The target is methylated-DNA–protein-cysteine methyltransferase, a bacterial enzyme.

Target sequence: MTARFESPIGRMSVTSSDQGLCYVGLPRANGRGLEGWRRRHAIEESHTVGGDSNREAIEQIVSFLDGRRERFDLALDLRGTPFQIEVYEAVASIPYGERLSYGAIADCIGRPAAVRAVGMANGANPLPLIIPCHRVVGKDGQLQGYSGGLGLKRKLLAMESASVTRQGAFL

Starting binder, the first parent sequence: MRRRRGRSFEEWARRMMRYFRVALYLPNEDSLEKAREEYKIGVTAREARFIDAMMDRILEYARRGEKITPEELKRIFEEELRKAL

Predicted starting complex, target first:
Amino acid sequence: MTARFESPIGRMSVTSSDQGLCYVGLPRANGRGLEGWRRRHAIEESHTVGGDSNREAIEQIVSFLDGRRERFDLALDLRGTPFQIEVYEAVASIPYGERLSYGAIADCIGRPAAVRAVGMANGANPLPLIIPCHRVVGKDGQLQGYSGGLGLKRKLLAMESASVTRQGAFL
Amino acid sequence: MRRRRGRSFEEWARRMMRYFRVALYLPNEDSLEKAREEYKIGVTAREARFIDAMMDRILEYARRGEKITPEELKRIFEEELRKAL
């Protein structure tokens, strides 16, 4: 089931299965991100306008973007190749306000030679924000890319750095 | 991280090794304490005690300004796992 909603960063979407949240669509995708992800996983979805079975995910995402939440507590249906899952679990371990390099992630999963493949997996992340792929940066702090665009990645990182407290950086 | 029901404690603990490896890259004690609290979200009391035990060991190294090698982390992990089983 897919729901669309307005957020502090624009119109977003969430898709859930009976196992949990499986896709988050960022505003810049214009719906094409969901279509691409659905094709790659050969998944047929029904579309529902507004909040329904996705209500908790929407509330937590909006709260995060408003700076009222630093962590998510959601059931996930994280899909991908075994390698992608290893990357996403390592990325999910990066605390709010912290950053790791692509090389550090490759090292953490025991595949230090796989830095480029880590970058590709990070870019294919179906659950941005929840799996914090925006916290993965280049060795010198360079932003290499982001599914929602580098402007959004920069703003998310700035929000997290400024908000050791309750301050909402994205509003 | 939310834990799925049906995994053995030992299996769950071995999946947590990736989290502890990520913790080794964190820059200071405050970041490590934040990671400790994040890692305990949605876990059982037994799981929380294991996370605390592991994070305490990592913090000991950080306080001494010492790095933990992958081999040292594995040794620490097996020691704490044995105590927790």

Nobody has made or assayed any of the binders described here; every structure and every effect on binding is computed, not measured.

What should happen to binding if R4, in the binder's N-terminal loop, becomes leucine (R4L)? In the parent sequence this arginine has no lasting contact with the target. Computed binding stays about level, and the parent sequence is kept. L4 finds no lasting contact either, so exchanging a charged side chain for a greasy one probably matters little where neither reaches the target.

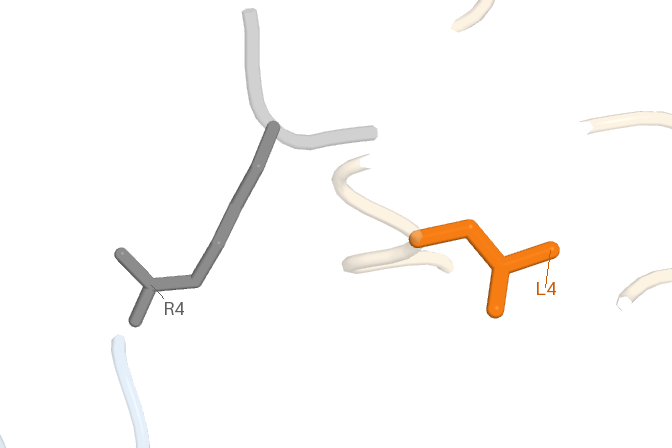
Close-up of R4L, with the old binder laid onto the new pose, the old side chain gray and the new one orange; target residues, blue in these close-ups, are too far away to be drawn. In every panel, a dashed line is a polar contact in that particular model; the text follows the consensus of the predictions, so the two can differ.

Can three contact residues change together, as L26W, K34S and E38W? Binder L26, in the loop after helix 1, packs against target P95 and E98. On helix 2, K34 pairs with the target's E70 and bonds to the backbone of Y96, while E38 packs on R71 and P95 and also bonds to the Y96 backbone. The modelled interface deteriorates badly, and the parent sequence stays. The model no longer settles on a reliable placement, so there are no new contacts to read. One likely factor is that serine cannot replace lysine's charge opposite E70.

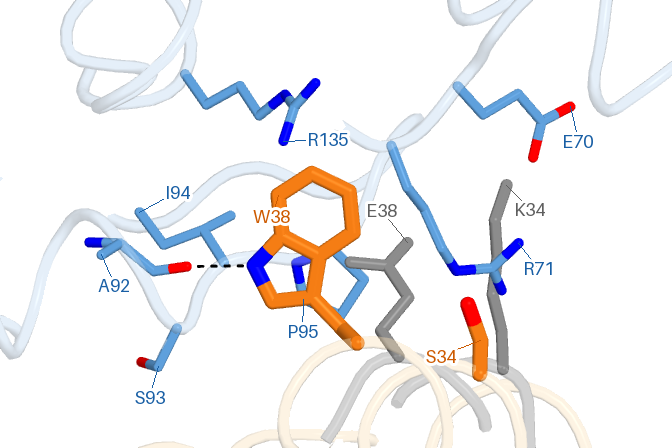
Close-up of K34S and E38W, with target residues E70, R71, A92, S93, I94, P95 and R135.

What about R4Q, S31P and A35T in one round? Binder R4 is still without a contact, S31 at the start of helix 2 hydrogen-bonds to target E98, and A35 only grazes P95. Predicted affinity falls steeply, so the parent sequence is unchanged. Again the binder has no dependable pose. Proline lacks the hydroxyl that serine offers E98, which may contribute, but the three replacements cannot be separated.

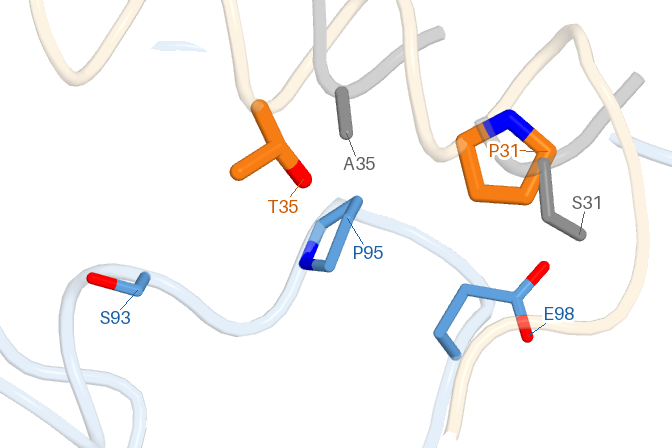
Close-up of S31P and A35T, with target residues S93, P95 and E98.

Now consider three conservative replacements: R5K, K34R and I41V. Binder R5 touches nothing lasting, K34 has the E70 and Y96 contacts already described, and I41, in the loop after helix 2, packs on target R71. By the model, this version is far more likely to bind, and it becomes the parent sequence. The pose shifts: R34 now pairs with E98 and packs on V164, V41 keeps R71, and K5 still touches nothing. Some contacts are lost, including Y39's bond to the S93 backbone. Arginine keeps the positive charge that suits this acidic patch, a plausible help, though the gain belongs to the trio.

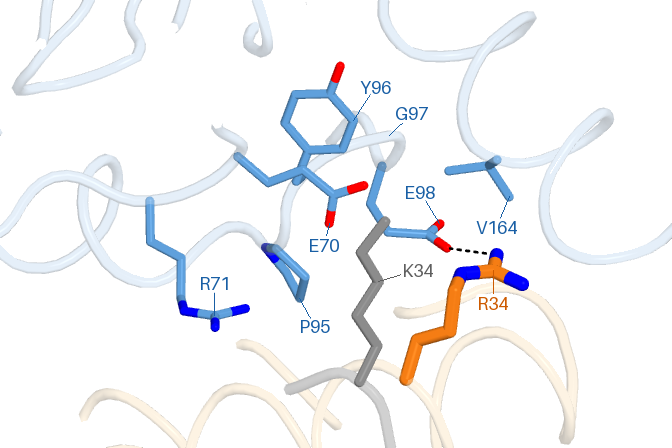
Close-up of K34R, with target residues E70, R71, P95, Y96, G97, E98 and V164.

Does the binder need the large aromatic ring of Y19, on helix 1? The replacement is Y19A, made alone, and the tyrosine packs on target S93. Predicted affinity rises clearly, and A19 is carried forward. Alanine only brushes S93, but neighboring R18 now packs on E86 and A90, and R21 bonds to the D107 backbone. Less bulk at position 19 probably lets these neighbors sit better. Since nothing else changed, the gain can be credited to this replacement.

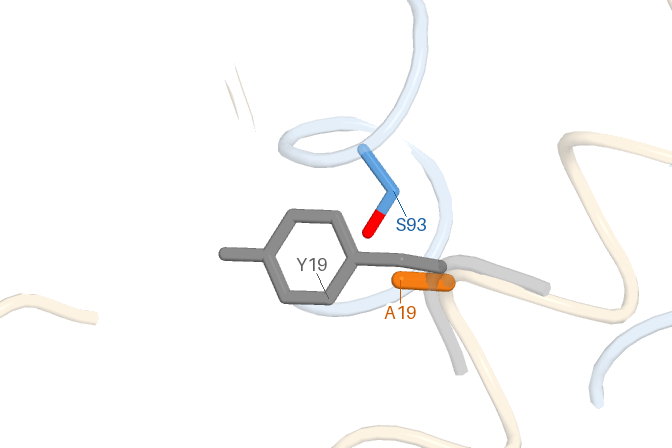
Close-up of Y19A, with target residue S93.

How much freedom do the central residues of helix 1 have? This round combines R3D, V22F and Y25I. Binder R3 has no lasting contact; V22 packs among the target's A90, S93, I94, L100 and C108; Y25 packs on L100, A104, D107 and C108 and hydrogen-bonds to D107. Computed binding goes down sharply, and the parent sequence is retained. No trustworthy pose emerges. Isoleucine cannot hydrogen-bond to D107 through its side chain, which may be part of the cost, but V22F and R3D are equally open to blame.

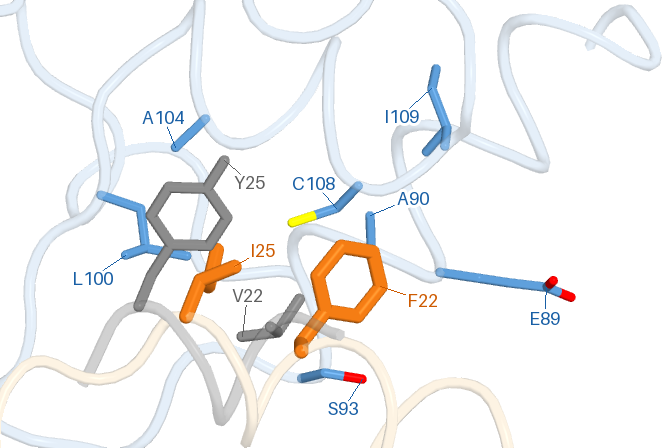
Close-up of V22F and Y25I, with target residues E89, A90, S93, L100, A104, C108 and I109.

Would a different aromatic suit position 25? Y25W is tried with P27K and S31E. Binder Y25 has the contacts just listed, P27 lightly touches target E98, and S31 both packs on E98 and hydrogen-bonds to it. The modelled interface is much worse, so the parent sequence stands. W25 still packs on L100, A104 and D107 but loses the hydrogen bond and C108; K27 reaches nothing; E31 lies near E98. Two negative charges that close probably repel, though the other changes may also count.

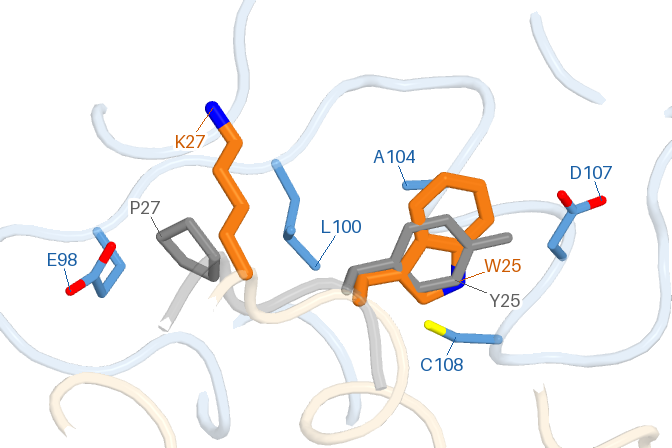
Close-up of Y25W and P27K, with target residues E98, L100, A104, D107 and C108.

Are the binder's arginines replaceable by uncharged residues? The round is M1W, R21Q and R34M. M1 packs on target E89 and A92; R21 pairs with D107, bonds to its backbone and packs on C108; R34 pairs with E98 and packs on V164. Predicted affinity decreases by a wide margin, and the parent sequence is kept. W1 adds L76 to its contacts, but Q21 hardly meets C108 and M34 makes only weak contacts around P95. The likeliest reason is the loss of two positive charges facing acidic residues.

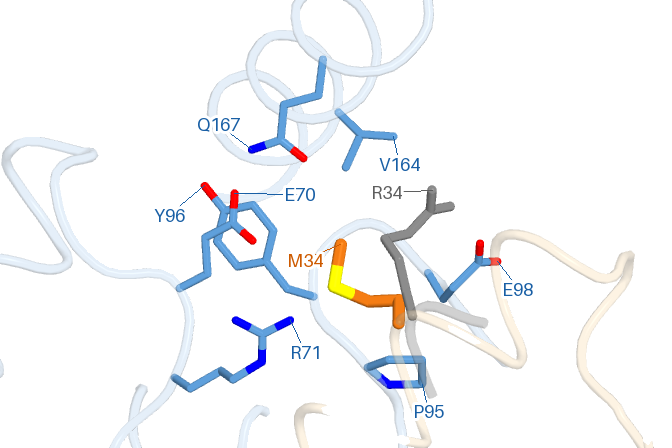
Close-up of R34M, with target residues E70, R71, P95, Y96, E98, V164 and Q167.

What if one salt bridge is given up while other surfaces change? The replacements are R4Y, R18T and E37A. Binder R4 has no lasting contact, R18 pairs with target E89 and packs on E86, A90 and I109, and E37, on helix 2, touches nothing lasting. By the model, the binder is more likely to bind, a plain gain, and all three replacements join the parent sequence. Y4 now packs on E89, T18 keeps A90, and A37 packs on R71. New packing by Y4 and A37 may offset the lost salt bridge, but no single replacement can claim the gain.

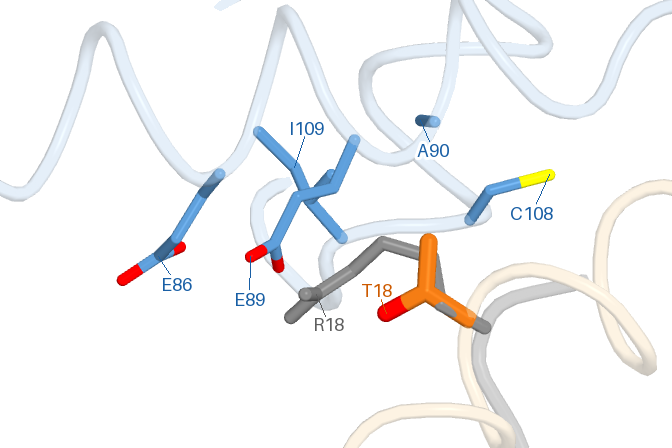
Close-up of R18T, with target residues E86, E89, A90, C108 and I109.

Could asparagine do R34's work? R34N comes with M1L and L26D. In the current parent sequence, R34 bonds to the backbone of target Y96, pairs with E98 and packs on V164; L26 packs on P95 and E98; M1 grazes A92. Computed binding drops, though not drastically, and the parent sequence remains. N34 hydrogen-bonds to R71, E98 and the Y96 backbone, and L1 packs on A92, but D26 makes no lasting contact. Asparagine is polar yet uncharged, so it cannot keep the salt bridge; that may matter, as may the loss at position 26.

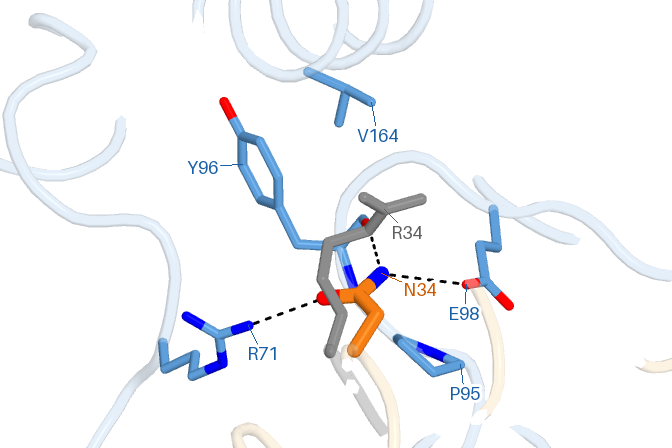
Close-up of R34N, with target residues R71, P95, Y96, E98 and V164.

Can a new aromatic in the N-terminal loop pay for changes elsewhere? R3F is joined by L26D and P27L. Binder R3 touches nothing lasting, while L26 packs on target P95 and E98 and P27 packs on E98. Predicted affinity falls, again by a moderate step, and the parent sequence is not replaced. F3 does find L76, L78, E89, A92 and I131, yet L27 has no lasting contact and D26 sits near E98. Repulsion between those two acids is a reasonable suspect.

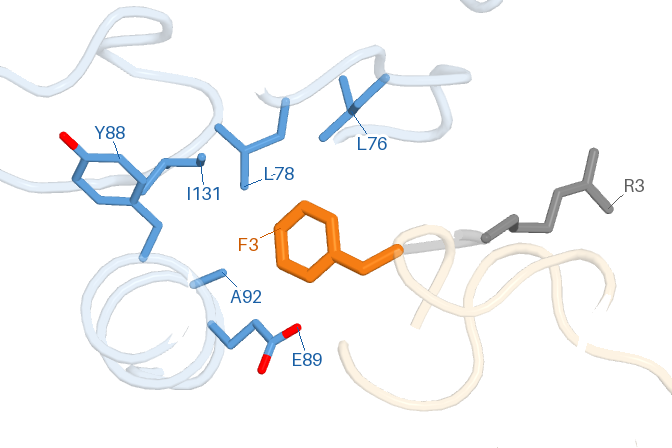
Close-up of R3F, with the old binder laid onto the new pose and target residues L76, L78, Y88, E89, A92 and I131.

Is one extra carbon at position 22 tolerable? V22I is tested with P27L and Y39G. Binder V22 packs on target A90, S93, I94, L100 and C108, P27 packs on E98, and Y39, on helix 2, packs on S93 and bonds to its backbone. The modelled interface deteriorates severely, leaving the parent sequence in place. The binder loses its reliable placement. Glycine has no side chain to replace tyrosine's contacts, a likely contributor, but V22I itself remains unjudged.

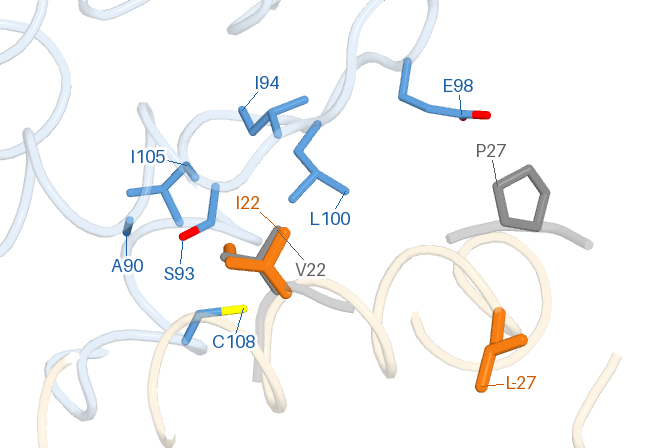
Close-up of V22I and P27L, with target residues A90, S93, I94, E98, L100, I105 and C108.

What follows if the charge at position 34 is reversed? R34E is made with R15F and V41N. Binder R15 pairs with target E89, R34 has its Y96, E98 and V164 contacts, and V41 packs on R71 and D73. The binder is far less likely to bind, by the model, so the parent sequence holds. F15 touches nothing lasting, N41 bonds to the F72 backbone, and E34 pairs with R71 but lies near E70. Placing negative charge beside an acidic patch is probably unfavorable, while losing R15's salt bridge may add to the harm.

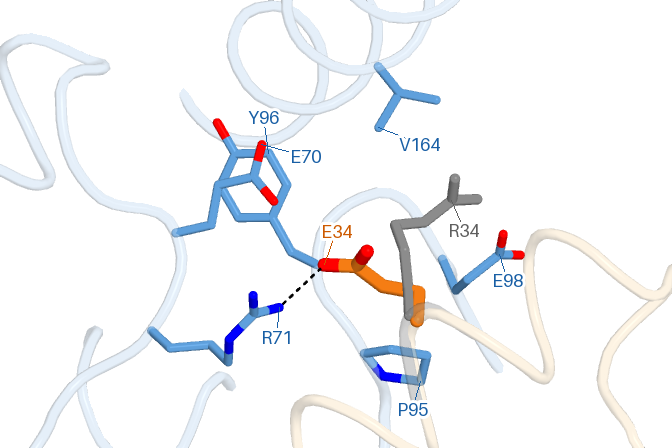
Close-up of R34E, with target residues E70, R71, P95, Y96, E98 and V164.

Will a polar substitute at position 31 serve? S31N is combined with R2A and R3K. Binder S31 packs on and hydrogen-bonds to target E98, R2 grazes A92, and R3 has no lasting contact. Predicted affinity drops heavily, and the parent sequence is unchanged. N31 keeps both E98 contacts, K3 grazes A92, and A2 touches nothing. Meanwhile R34 swaps E98 and the Y96 backbone for E70, P95 and Q167. These contacts do not clearly explain so large a loss.

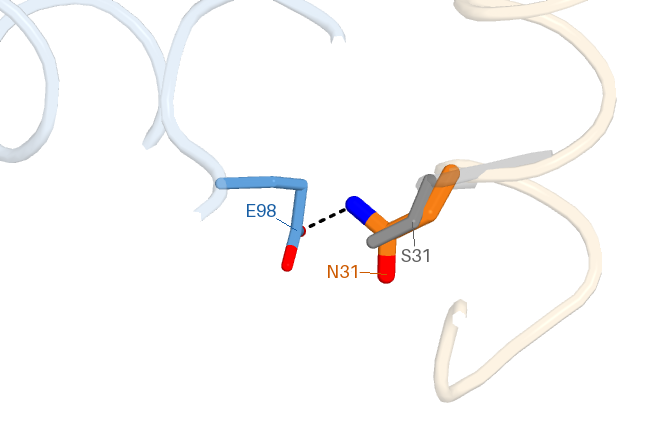
Close-up of S31N, with target residue E98.

Can bulk return to position 19 while R21 becomes aromatic? The replacements are R3H, A19L and R21Y. Binder R3 has no lasting contact, A19 brushes target S93, and R21 packs on C108 and bonds to its backbone. Computed binding goes down greatly, and the parent sequence is retained. The pose shifts; L19 packs on S93 and Y21 on C108, but the bond from position 21 is gone, and H3 reaches nothing. Added bulk on helix 1 may disturb the fit, though the round cannot separate A19L from R21Y.

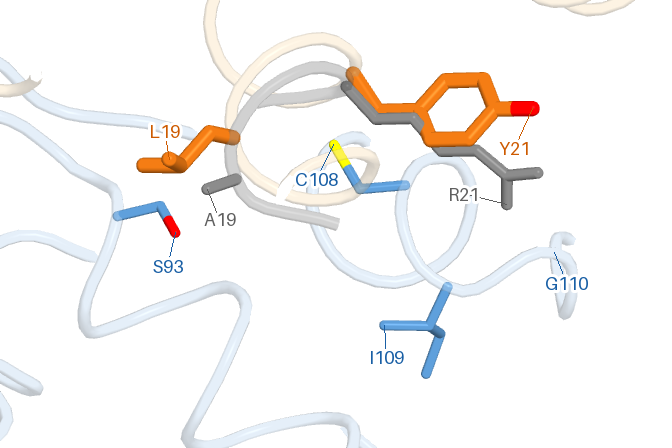
Close-up of A19L and R21Y, with target residues S93, C108, I109 and G110.

Finally, can V22 carry a charge? V22D is made with M1L and Y39F. Binder V22 packs on target A90, S93, I94, L100 and C108, M1 grazes A92, and Y39 packs on S93 and bonds to its backbone. Predicted affinity collapses, and the parent sequence stays. The model offers no reliable pose. A charged aspartate is probably a poor match for this largely nonpolar surface, although the loss of Y39's hydroxyl could also contribute.

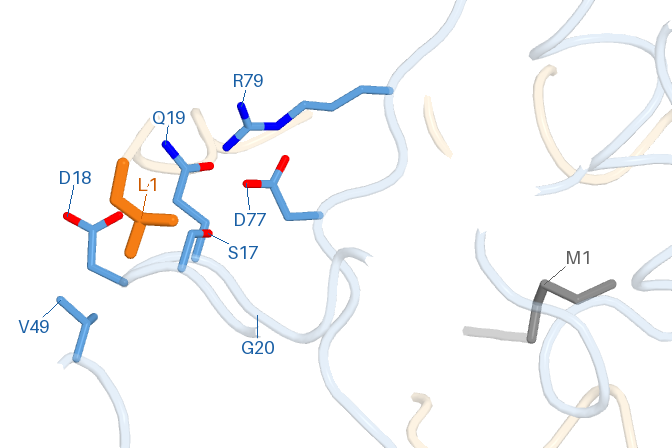
Close-up of M1L, with the variant laid onto the earlier design's pose and target residues S17, D18, Q19, G20, V49, D77 and R79.

The best design overall is therefore the parent sequence formed with R4Y, R18T and E37A, which the model ranks far above the starting binder.

Final binder: MRRYKGRSFEEWARRMMTAFRVALYLPNEDSLERARAEYKVGVTAREARFIDAMMDRILEYARRGEKITPEELKRIFEEELRKAL

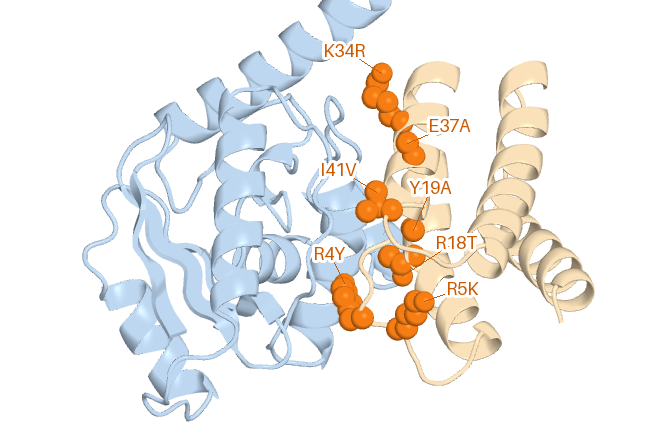
The whole final complex, with the target pale blue, the binder pale orange and the side chains that differ from the start shown as orange spheres.

What does this target want from a binder? The predictions favor a compact nonpolar residue at position 22, set among A90, I94, L100 and C108, and a tyrosine at 25 that can both pack and hydrogen-bond to D107. They favor arginine at 34, near E70 and E98: serine, methionine, asparagine and glutamate all appear in losing rounds, though never alone. Arginines at 15 and 21, L26, P27, S31 and Y39 also carry contacts, and every round that alters one of them loses, always with other changes present. Small is better than tyrosine at 19, the clearest lesson because that replacement was made alone. At position 4, leucine alone changes little, while tyrosine belongs to a winning trio. What to avoid, with the same caution, is added negative charge near E70 and E98, charge at position 22, and the loss of positive charge where the binder faces the target's acids.